# Antibody Fv substitutions against the bacterial ribonuclease VapC

Target, ribonuclease VapC: MAFLFDTDAVSEALKRRPEPAYLEWLARVPRDEQYASAVTIGEMYRGAFRTDDRRHLVNIEERVLTTITVLPYDTAVARVYGDLHAQLGASNSLIADADLQIAATAVHHGLRLVTGNLKHFARVPGLLVERILAAVKTRP

Starting antibody Fv: VH: QVQLQQSGAELVKPGASVKLSCKASGYTLTSDDMNWVRQRPEQGLEWIGWINAKYGNIQYNEKFKGKATLTTDTSSSTAYMQLSRLTSEDSAVYFCARTRLPNMKTYWGQGTLVTVSA VL: DIVMTQSPATLSVTPGDRVSLSCRASQSVEDGVHWYQQKSHESPRLLIKYATTRASGIPSRFSGSGSGSDFTLSINSVEPEDVGVYYCQNGLFGPPTFGAGTKLELK

The predicted pose of the binder on its target:
């Protein structure tokens, strides 16, 4: 089973104290089944360049880009995005564009999206969702 | 008016397979997911899985992996569920339903009774 | 999987009664609970989405409340046509799971 990690899922692995259950699960996922969208990488770079903290930039370039396969936002994915946007717009249930672009990447490639934000993504047609990250955040 | 019309009742022997159908009519086909739900006598509702005909993605409840196989035929607007290696515990009414988009009307088929009898 | 526990199993009522049906999730599901009505020999019908939002065409006597792990479906004046089984569903976290149902019947 191959996975697409959203921005929160990628960022969780970089924290000083990541959720242990998430790390244990992640250790069982083969590296060649771990993907991220170029949109996620763009969000991470945006965050890194808003501050003078070089550690964020180093984490992206030396830890993330060396371990995860980044999928491009190409015209095939863009077509899926436009279709999903129209469907969600018609049902008054749009989500943020970056999130929908990430979702479109997962839908197009048949990948399971790893996200902590299940409510936003639960409404996206055709999207497979992995709940491990959301489950660790909602533990009693 | 939207309708999901399901195939007729099935009476089958243990070990057999059956293929149930769910035909959509009276609406513009969207890329929304087609869900399948089992209702055993006195045990309530169980989600089996969904299939998206447009994107080809499928999600199964782990309990039904290997038991259920979901397919579609977009030319006839029909979704299918094949149930394999049937036992008496598979005797139930099986529904198809479209429910994922939040502000769209929810549509359920009328259900198909499957009876597995030795 | 998240277990949805409904109570009571059966509720006997007189038309006009105000009733409340309870649903408890084994862990927080935020507002991700849906309510369905199933009348005898019919398919389920969606009543409430996301704990509180009535589905299209559902009478105003039906309302939902709750969040987290405790949810309630209320019928403020039961009508004879409301007889049936009511299911809550976790529609957000993990596989969609249903409660065992509450049977609403007339005295």
């Amino acid at each position: 089973m191959a996975f697409l990690f959203d921005t929160d899922a990628v960022s969780e692995a970089l924290k000083r104290r990541p959720e242990p259950a998430y790390l244990e699960w992640l250790a069982r996922v083969p590296r060649d089944e771990q993907y991220a969208s170029a949109v996620t990488i763009g969000e991470m770079y945006r965050g890194a360049f808003r501050t003078d903290d070089r550690r964020h930039l180093v984490n992206i370039e030396e830890r993330v880009l060396t371990t995860i396969t980044v999928l491009p936002y190409d015209t095939a994915v863009a077509r899926v995005y436009g279709d999903l946007h129209a469907q969600l717009g018609a049902s008054n249930s749009l989500i943020a564009d970056a999130d929908l672009q990430i979702a479109a990447t997962a839908v197009h490639h048949g990948l399971r999206l790893v996200t902590g934000n299940l409510k936003h993504f639960a409404r996206v047609p055709g999207l497979l969702v992995e709940r491990i990250l959301a489950a660790v955040k909602t533990r009693p | 008016q939207v309708q999901l019309q399901q195939s007729g009742a099935e009476l089958v022997k243990p070990g057999a397979s059956v293929k149930l159908s769910c035909k959509a009519s009276g609406y513009t086909l969207t890329s929304d997911d087609m869900n399948w739900v089992r209702q055993r006598p006195e045990q309530g509702l169980e989600w089996i899985g969904w299939i998206n005909a447009k994107y080809g993605n499928i999600q199964y409840n782990e309990k039904f992996k290997g038991k259920a196989t979901l397919t579609t035929d977009t030319s006839s607007s029909t979704a299918y569920m094949q149930l394999s290696r049937l036992t008496s515990e598979d005797s139930a009414v099986y529904f198809c339903a479209r429910t994922r988009l939040p502000n769209m009307k929810t549509y359920w088929g009328q259900g198909t009774l499957v009876t597995v009898s030795a | 999987d998240i277990v949805m526990t409904q109570s009571p199993a059966t509720l006997s009522v007189t038309p006009g009664d105000r009733v409340s049906l309870s649903c408890r999730a084994s862990q927080s599901v935020e507002d991700g609970v849906h309510w369905y009505q199933q009348k005898s020999h019919e398919s389920p019908r969606l009543l409430i989405k996301y704990a509180t939002t009535r589905a299209s065409g559902i009478p105003s006597r039906f309302s939902g409340s709750g969040s987290g792990s405790d949810f309630t479906l209320s019928i403020n004046s039961v009508e004879p046509e409301d007889v049936g089984v009511y299911y809550c569903q976790n529609g957000l976290f993990g596989p969609p799971t249903f409660g065992a149902g509450t049977k609403l019947e007339l005295k």

The site comprised helical residues from V80 to S91, the helical V107 and L118 to R123, and a loop running from V124 to V129. In the starting design, the heavy chain covered that loop and the helix bearing D83 and Q87, while the light chain lay against L118 and K119. Antibody residues carry the prefix H: (heavy) or L: (light) and are numbered sequentially along each chain. Target residues have no prefix.

All structures and effects described here were predicted by computation, and none was measured. Each round was compared with the current lead, initially the starting design.

## 1. H:N52H

H:N52, in CDR-H2, rested against G126 in the target loop. Histidine made the design a much poorer predicted binder, and the substitution was dropped. The model could not place the variant reliably. Glycine lets a partner approach the backbone closely, so there may have been too little room for a ring.

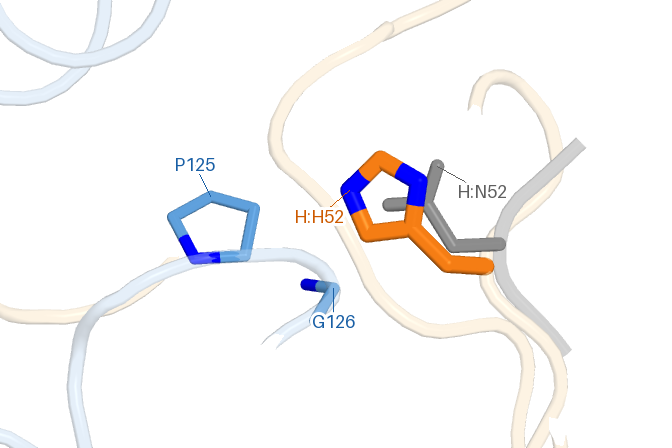
H:N52H is shown near P125 and G126, with the variant overlaid on the earlier pose (old side chain gray, new orange, target residues blue). Throughout, dashed lines are the polar contacts of just the one model drawn; the text counts only contacts that most of the models share.

## 2. H:S31N

H:S31, in CDR-H1, formed a hydrogen bond to Q87. With asparagine the modelled interaction got stronger, and this variant became the current lead. H:N31 bonded to Q87 through its backbone and also touched P125. Its longer side chain probably helped bridge helix and loop, even though H:R100 lost its contact with V124 and its hydrogen bonds to the A122 and V124 backbone.

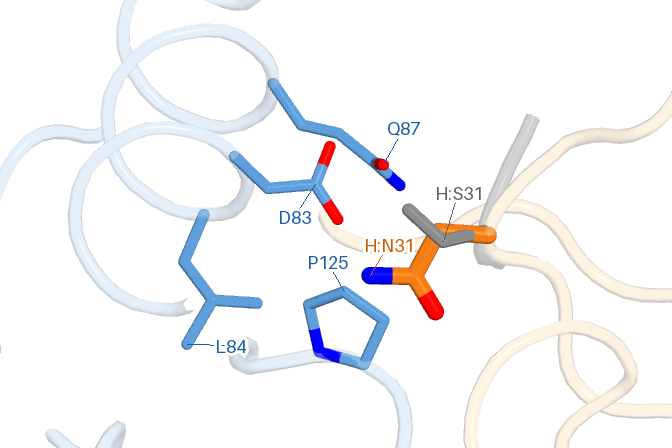
H:S31N is shown with D83, L84, Q87 and P125.

## 3. H:K54N/L:L92W/L:F93W

H:K54, in CDR-H2, formed a salt bridge with D83. In CDR-L3, L:L92 contacted L118 and K119, and L:F93 contacted L118 and V129. The combination was predicted to be strongly deleterious and was discarded. No dependable binding geometry emerged. Loss of the positive charge or crowding by adjacent tryptophans could have been responsible, but their effects were not separated.

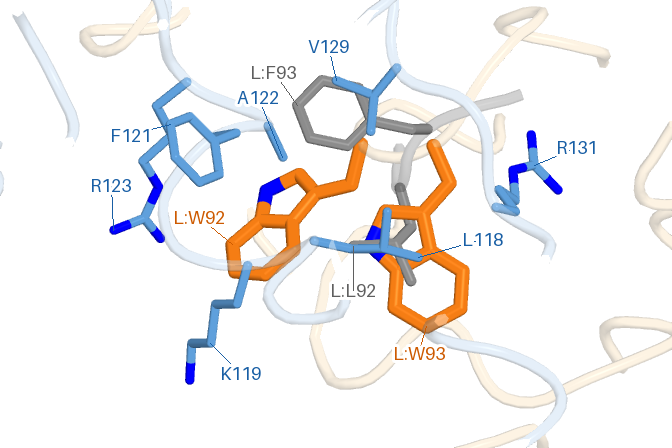
L:F93W and L:L92W are shown with L118, K119, F121, A122, R123, V129 and R131.

## 4. H:N52V/L:Q27W/L:G91M

H:N52 lay against G126, L:Q27 in CDR-L1 hydrogen-bonded to R131, and L:G91 in CDR-L3 grazed A122. By the model, the variant was far less likely to bind, so the current lead stood. Its placement on the target was uncertain. The substitutions removed polar amides and added bulk at a glycine, and none could be blamed individually.

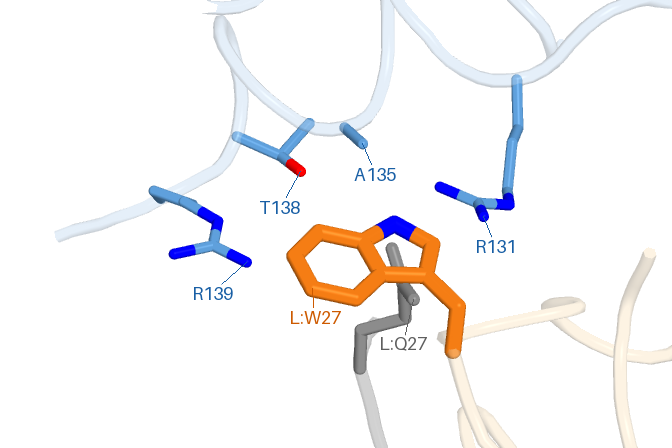
L:Q27W is shown with R131, A135, T138 and R139.

## 5. H:N52H

The substitution from round 1 was applied to the design carrying H:N31, in which H:N52 still met G126. It was again predicted to weaken binding greatly and was not kept. The complex remained poorly defined, suggesting that the CDR-H1 change had done nothing to accommodate histidine.

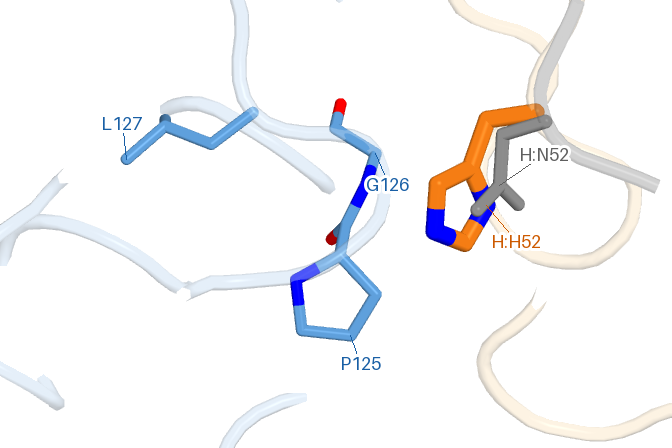
H:N52H is shown near P125, G126 and L127, with the variant overlaid on the earlier pose.

## 6. L:F93L

L:F93 in CDR-L3 touched the hydrophobic side chains of L118 and V129. The leucine variant was a poorer predicted binder and was set aside. L:L93 kept L118 but no longer contacted V129, while H:N103 gained a contact with S91. Leucine's shape may have fitted this patch less well, despite its similar hydrophobic character.

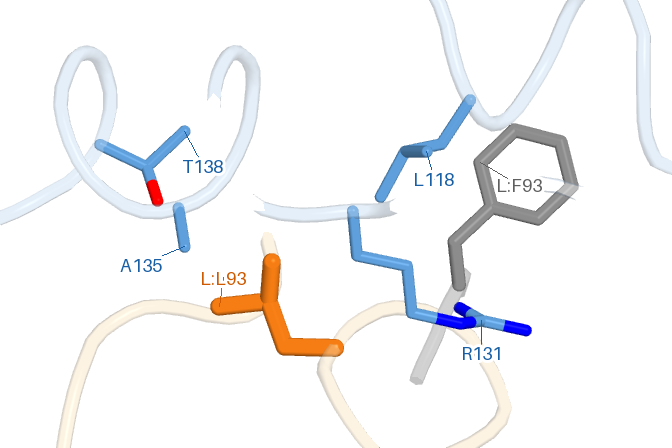
L:F93L is shown with L118, R131, A135 and T138, with the old binder overlaid on the new pose.

## 7. H:N52F

H:N52, next to G126, was replaced this time with phenylalanine. The modelled interaction got much weaker, leaving the current lead unchanged. As with histidine, the model found no convincing arrangement. Every variant that altered this position had fared badly, consistent with a preference for a compact, polar amide against the loop, although valine was never tested alone.

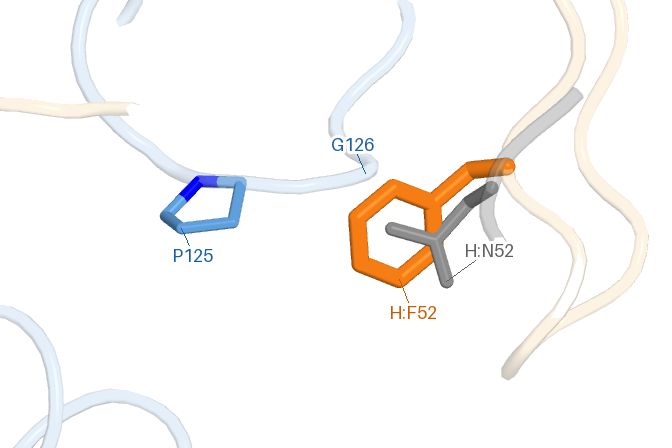
H:N52F is shown with P125 and G126.

## 8. L:P96Y

L:P96, in CDR-L3, had no consistent contact with the target. Tyrosine was predicted to strengthen binding substantially and was carried into the current lead. L:Y96 made no consistent target contact either, although H:N103 gained a hydrogen bond to S91. Direct contacts therefore did not explain the gain. This part of CDR-L3 usually lies between the variable domains, where an aromatic ring might support the neighboring CDR-H3.

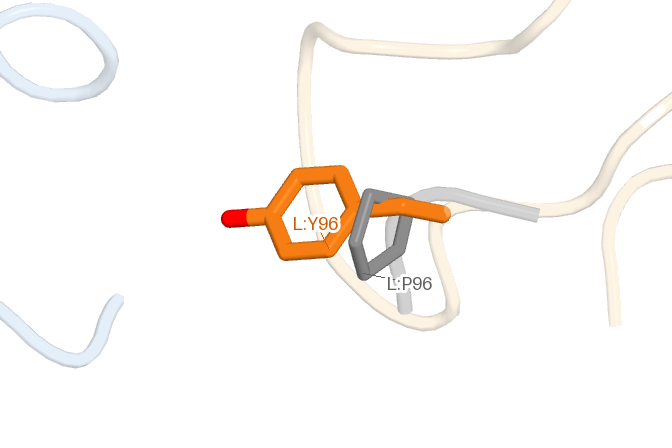
L:P96Y is shown with no target residue close enough to be drawn.

## 9. L:Y50Q

L:Y50, in CDR-L2, lay against R123. Glutamine left the design much less likely to bind, according to the model, and was rejected. L:Q50 only brushed R123. Elsewhere, H:N31 and H:L101 lost their backbone hydrogen bonds to Q87, and H:N31 lost P125. An aromatic face suits arginine's flat, charged group, and removing it may have loosened the fit across both chains.

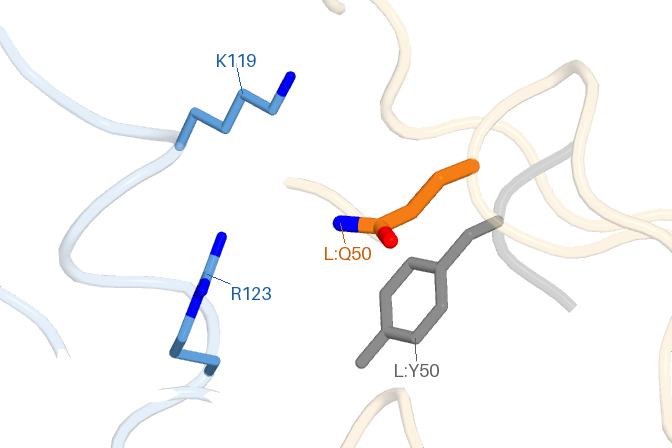
L:Y50Q is shown with K119 and R123.

## 10. H:Y55Q/H:L101Y/L:Y50R

H:Y55, in CDR-H2, contacted V80 and V107 and hydrogen-bonded to D83. H:L101, in CDR-H3, touched R123 and P125 and bonded to Q87 through its backbone, while L:Y50 met R123. Together the substitutions gave a far poorer predicted binder, which was not retained. No trustworthy complex was obtained. Lost hydrophobic cover, crowding near P125 and repulsion between L:R50 and R123 were all plausible causes that this round could not distinguish.

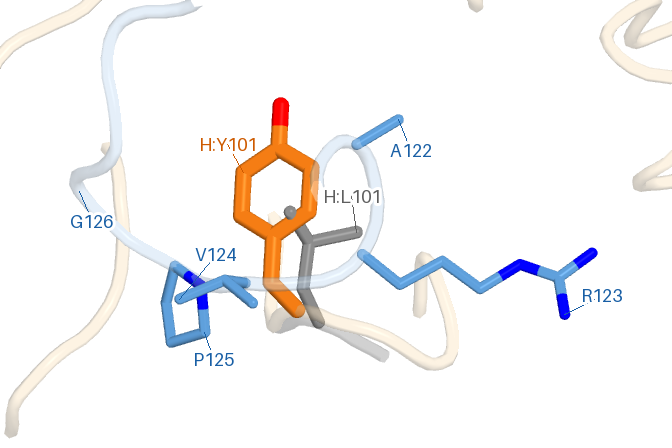
H:L101Y is shown with A122, R123, V124, P125 and G126, with the variant overlaid on the earlier pose.

## 11. H:L101G

The H:L101 side chain sat against R123 and P125, and its backbone bonded to Q87. Glycine was predicted to be deleterious, so leucine stayed. H:G101 retained only a marginal contact with R123. H:P102 exchanged S91 and S93 for P125, H:R100 gained a hydrogen bond to the L127 backbone, and L:D31 lost its salt bridge with R123. Leucine had probably both filled space and held CDR-H3 in position.

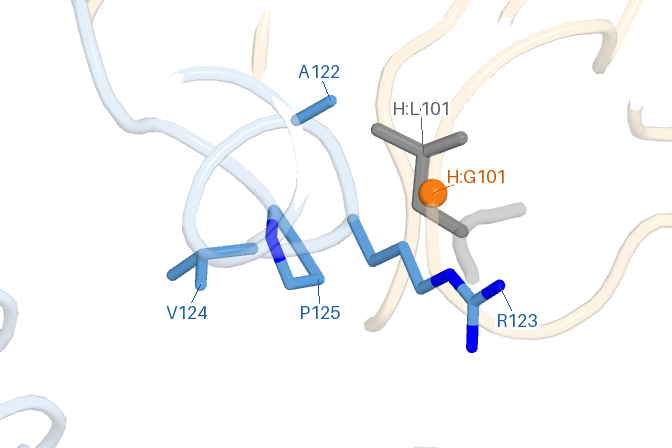
H:L101G is shown with A122, R123, V124 and P125.

## 12. H:N103H

H:N103, in CDR-H3, hydrogen-bonded to S91. With histidine, the modelled interaction became markedly weaker, and the substitution was not adopted. H:H103 made only glancing contact with S91, H:P102 lost S93, and the salt bridge between L:D31 and R123 disappeared. The spread of these losses suggested that the ring disturbed the local fit, beyond simply removing a hydrogen bond.

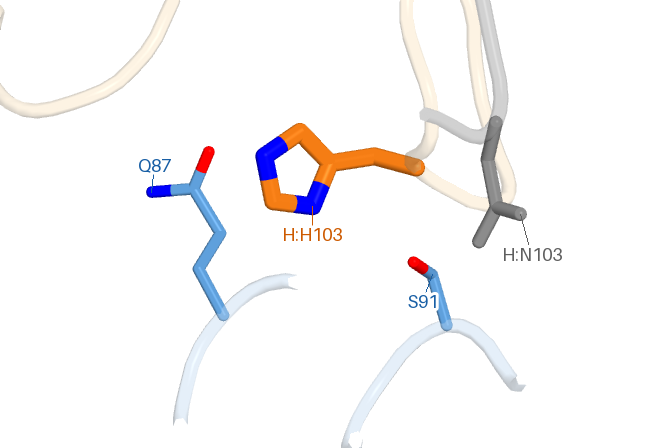
H:N103H is shown with Q87 and S91.

## 13. H:N57L

H:N57, in CDR-H2, hydrogen-bonded to the backbone of V107 and G126. Leucine was predicted to weaken binding sharply, and asparagine was kept. H:L57 touched V107, H:Y55 gained L84, and H:W50 lost L127. Leucine resembles asparagine in size but has no polar side-chain atoms, so it probably left the target's backbone groups without partners.

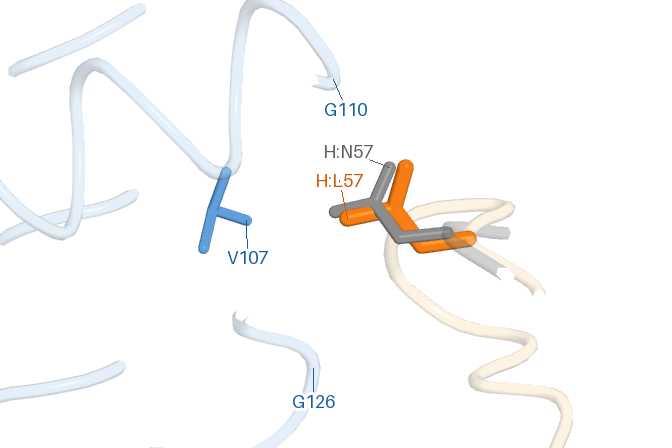
H:N57L is shown with V107, G110 and G126.

## 14. H:T99V/L:Y50W/L:F93V

H:T99, in CDR-H3, had no lasting target contact. L:Y50 lay against R123, and L:F93 by this stage touched L118 and R131. The combination was predicted to be beneficial and became the current lead. L:W50 reached A122 as well as R123, L:V93 contacted V129 and R131, and H:V99 still had no lasting contact. H:N103 lost its hydrogen bond to S91, which was therefore apparently dispensable. The broader aromatic ring or the renewed contact with V129 may have helped, but no substitution could be credited alone.

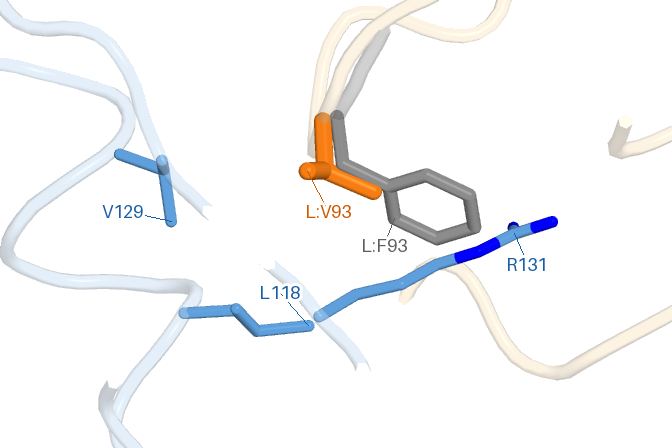
L:F93V is shown with L118, V129 and R131.

## Final design

The best design came from round 14 and carried H:S31N/H:T99V/L:Y50W/L:F93V/L:P96Y. It was a far better predicted binder than the starting Fv, and its interface was modelled with confidence.

Final antibody Fv: VH: QVQLQQSGAELVKPGASVKLSCKASGYTLTNDDMNWVRQRPEQGLEWIGWINAKYGNIQYNEKFKGKATLTTDTSSSTAYMQLSRLTSEDSAVYFCARVRLPNMKTYWGQGTLVTVSA VL: DIVMTQSPATLSVTPGDRVSLSCRASQSVEDGVHWYQQKSHESPRLLIKWATTRASGIPSRFSGSGSGSDFTLSINSVEPEDVGVYYCQNGLVGPYTFGAGTKLELK

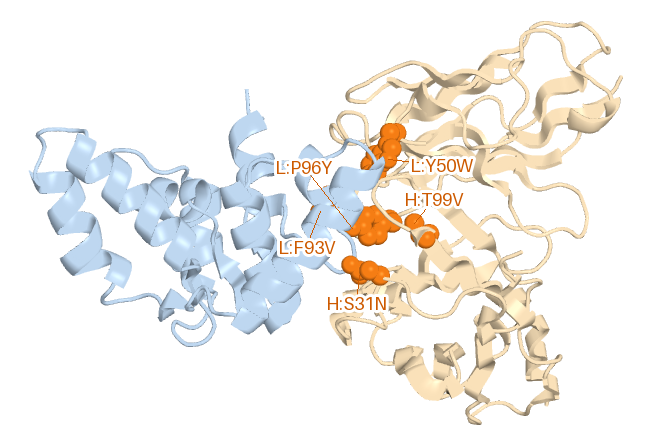
The whole final complex is shown with the target pale blue, the binder pale orange and side chains that differ from the start as orange spheres.

## What the predictions favored

Around G126, the predictions favored compact polar residues: asparagine at H:52, against the loop, and at H:57, bonded to the V107 and G126 backbone. H:D33 and H:W50 also engaged this loop but were never varied. Between Q87 and P125, asparagine at H:31 was preferred to serine. H:K54 paired with D83 and H:Y55 covered V80 and V107, though both were altered only in combinations.

Around R123, the model favored an aromatic residue at L:50 and leucine at H:101, with the acidic L:D31 supplying salt bridges to K119 and R123. L:L92 and L:V93 gave hydrophobic contact with L118 and V129, and the results at L:93 followed no simple rule of size. Tyrosine at L:96 was strongly favored despite having no consistent target contact.

The predictions argued against rings at H:52, histidine at H:103, leucine at H:57 or L:93, glycine at H:101 and glutamine at L:50. Overall, they favored small polar groups facing the target's exposed backbone, with aromatic and aliphatic side chains against R123 and P125.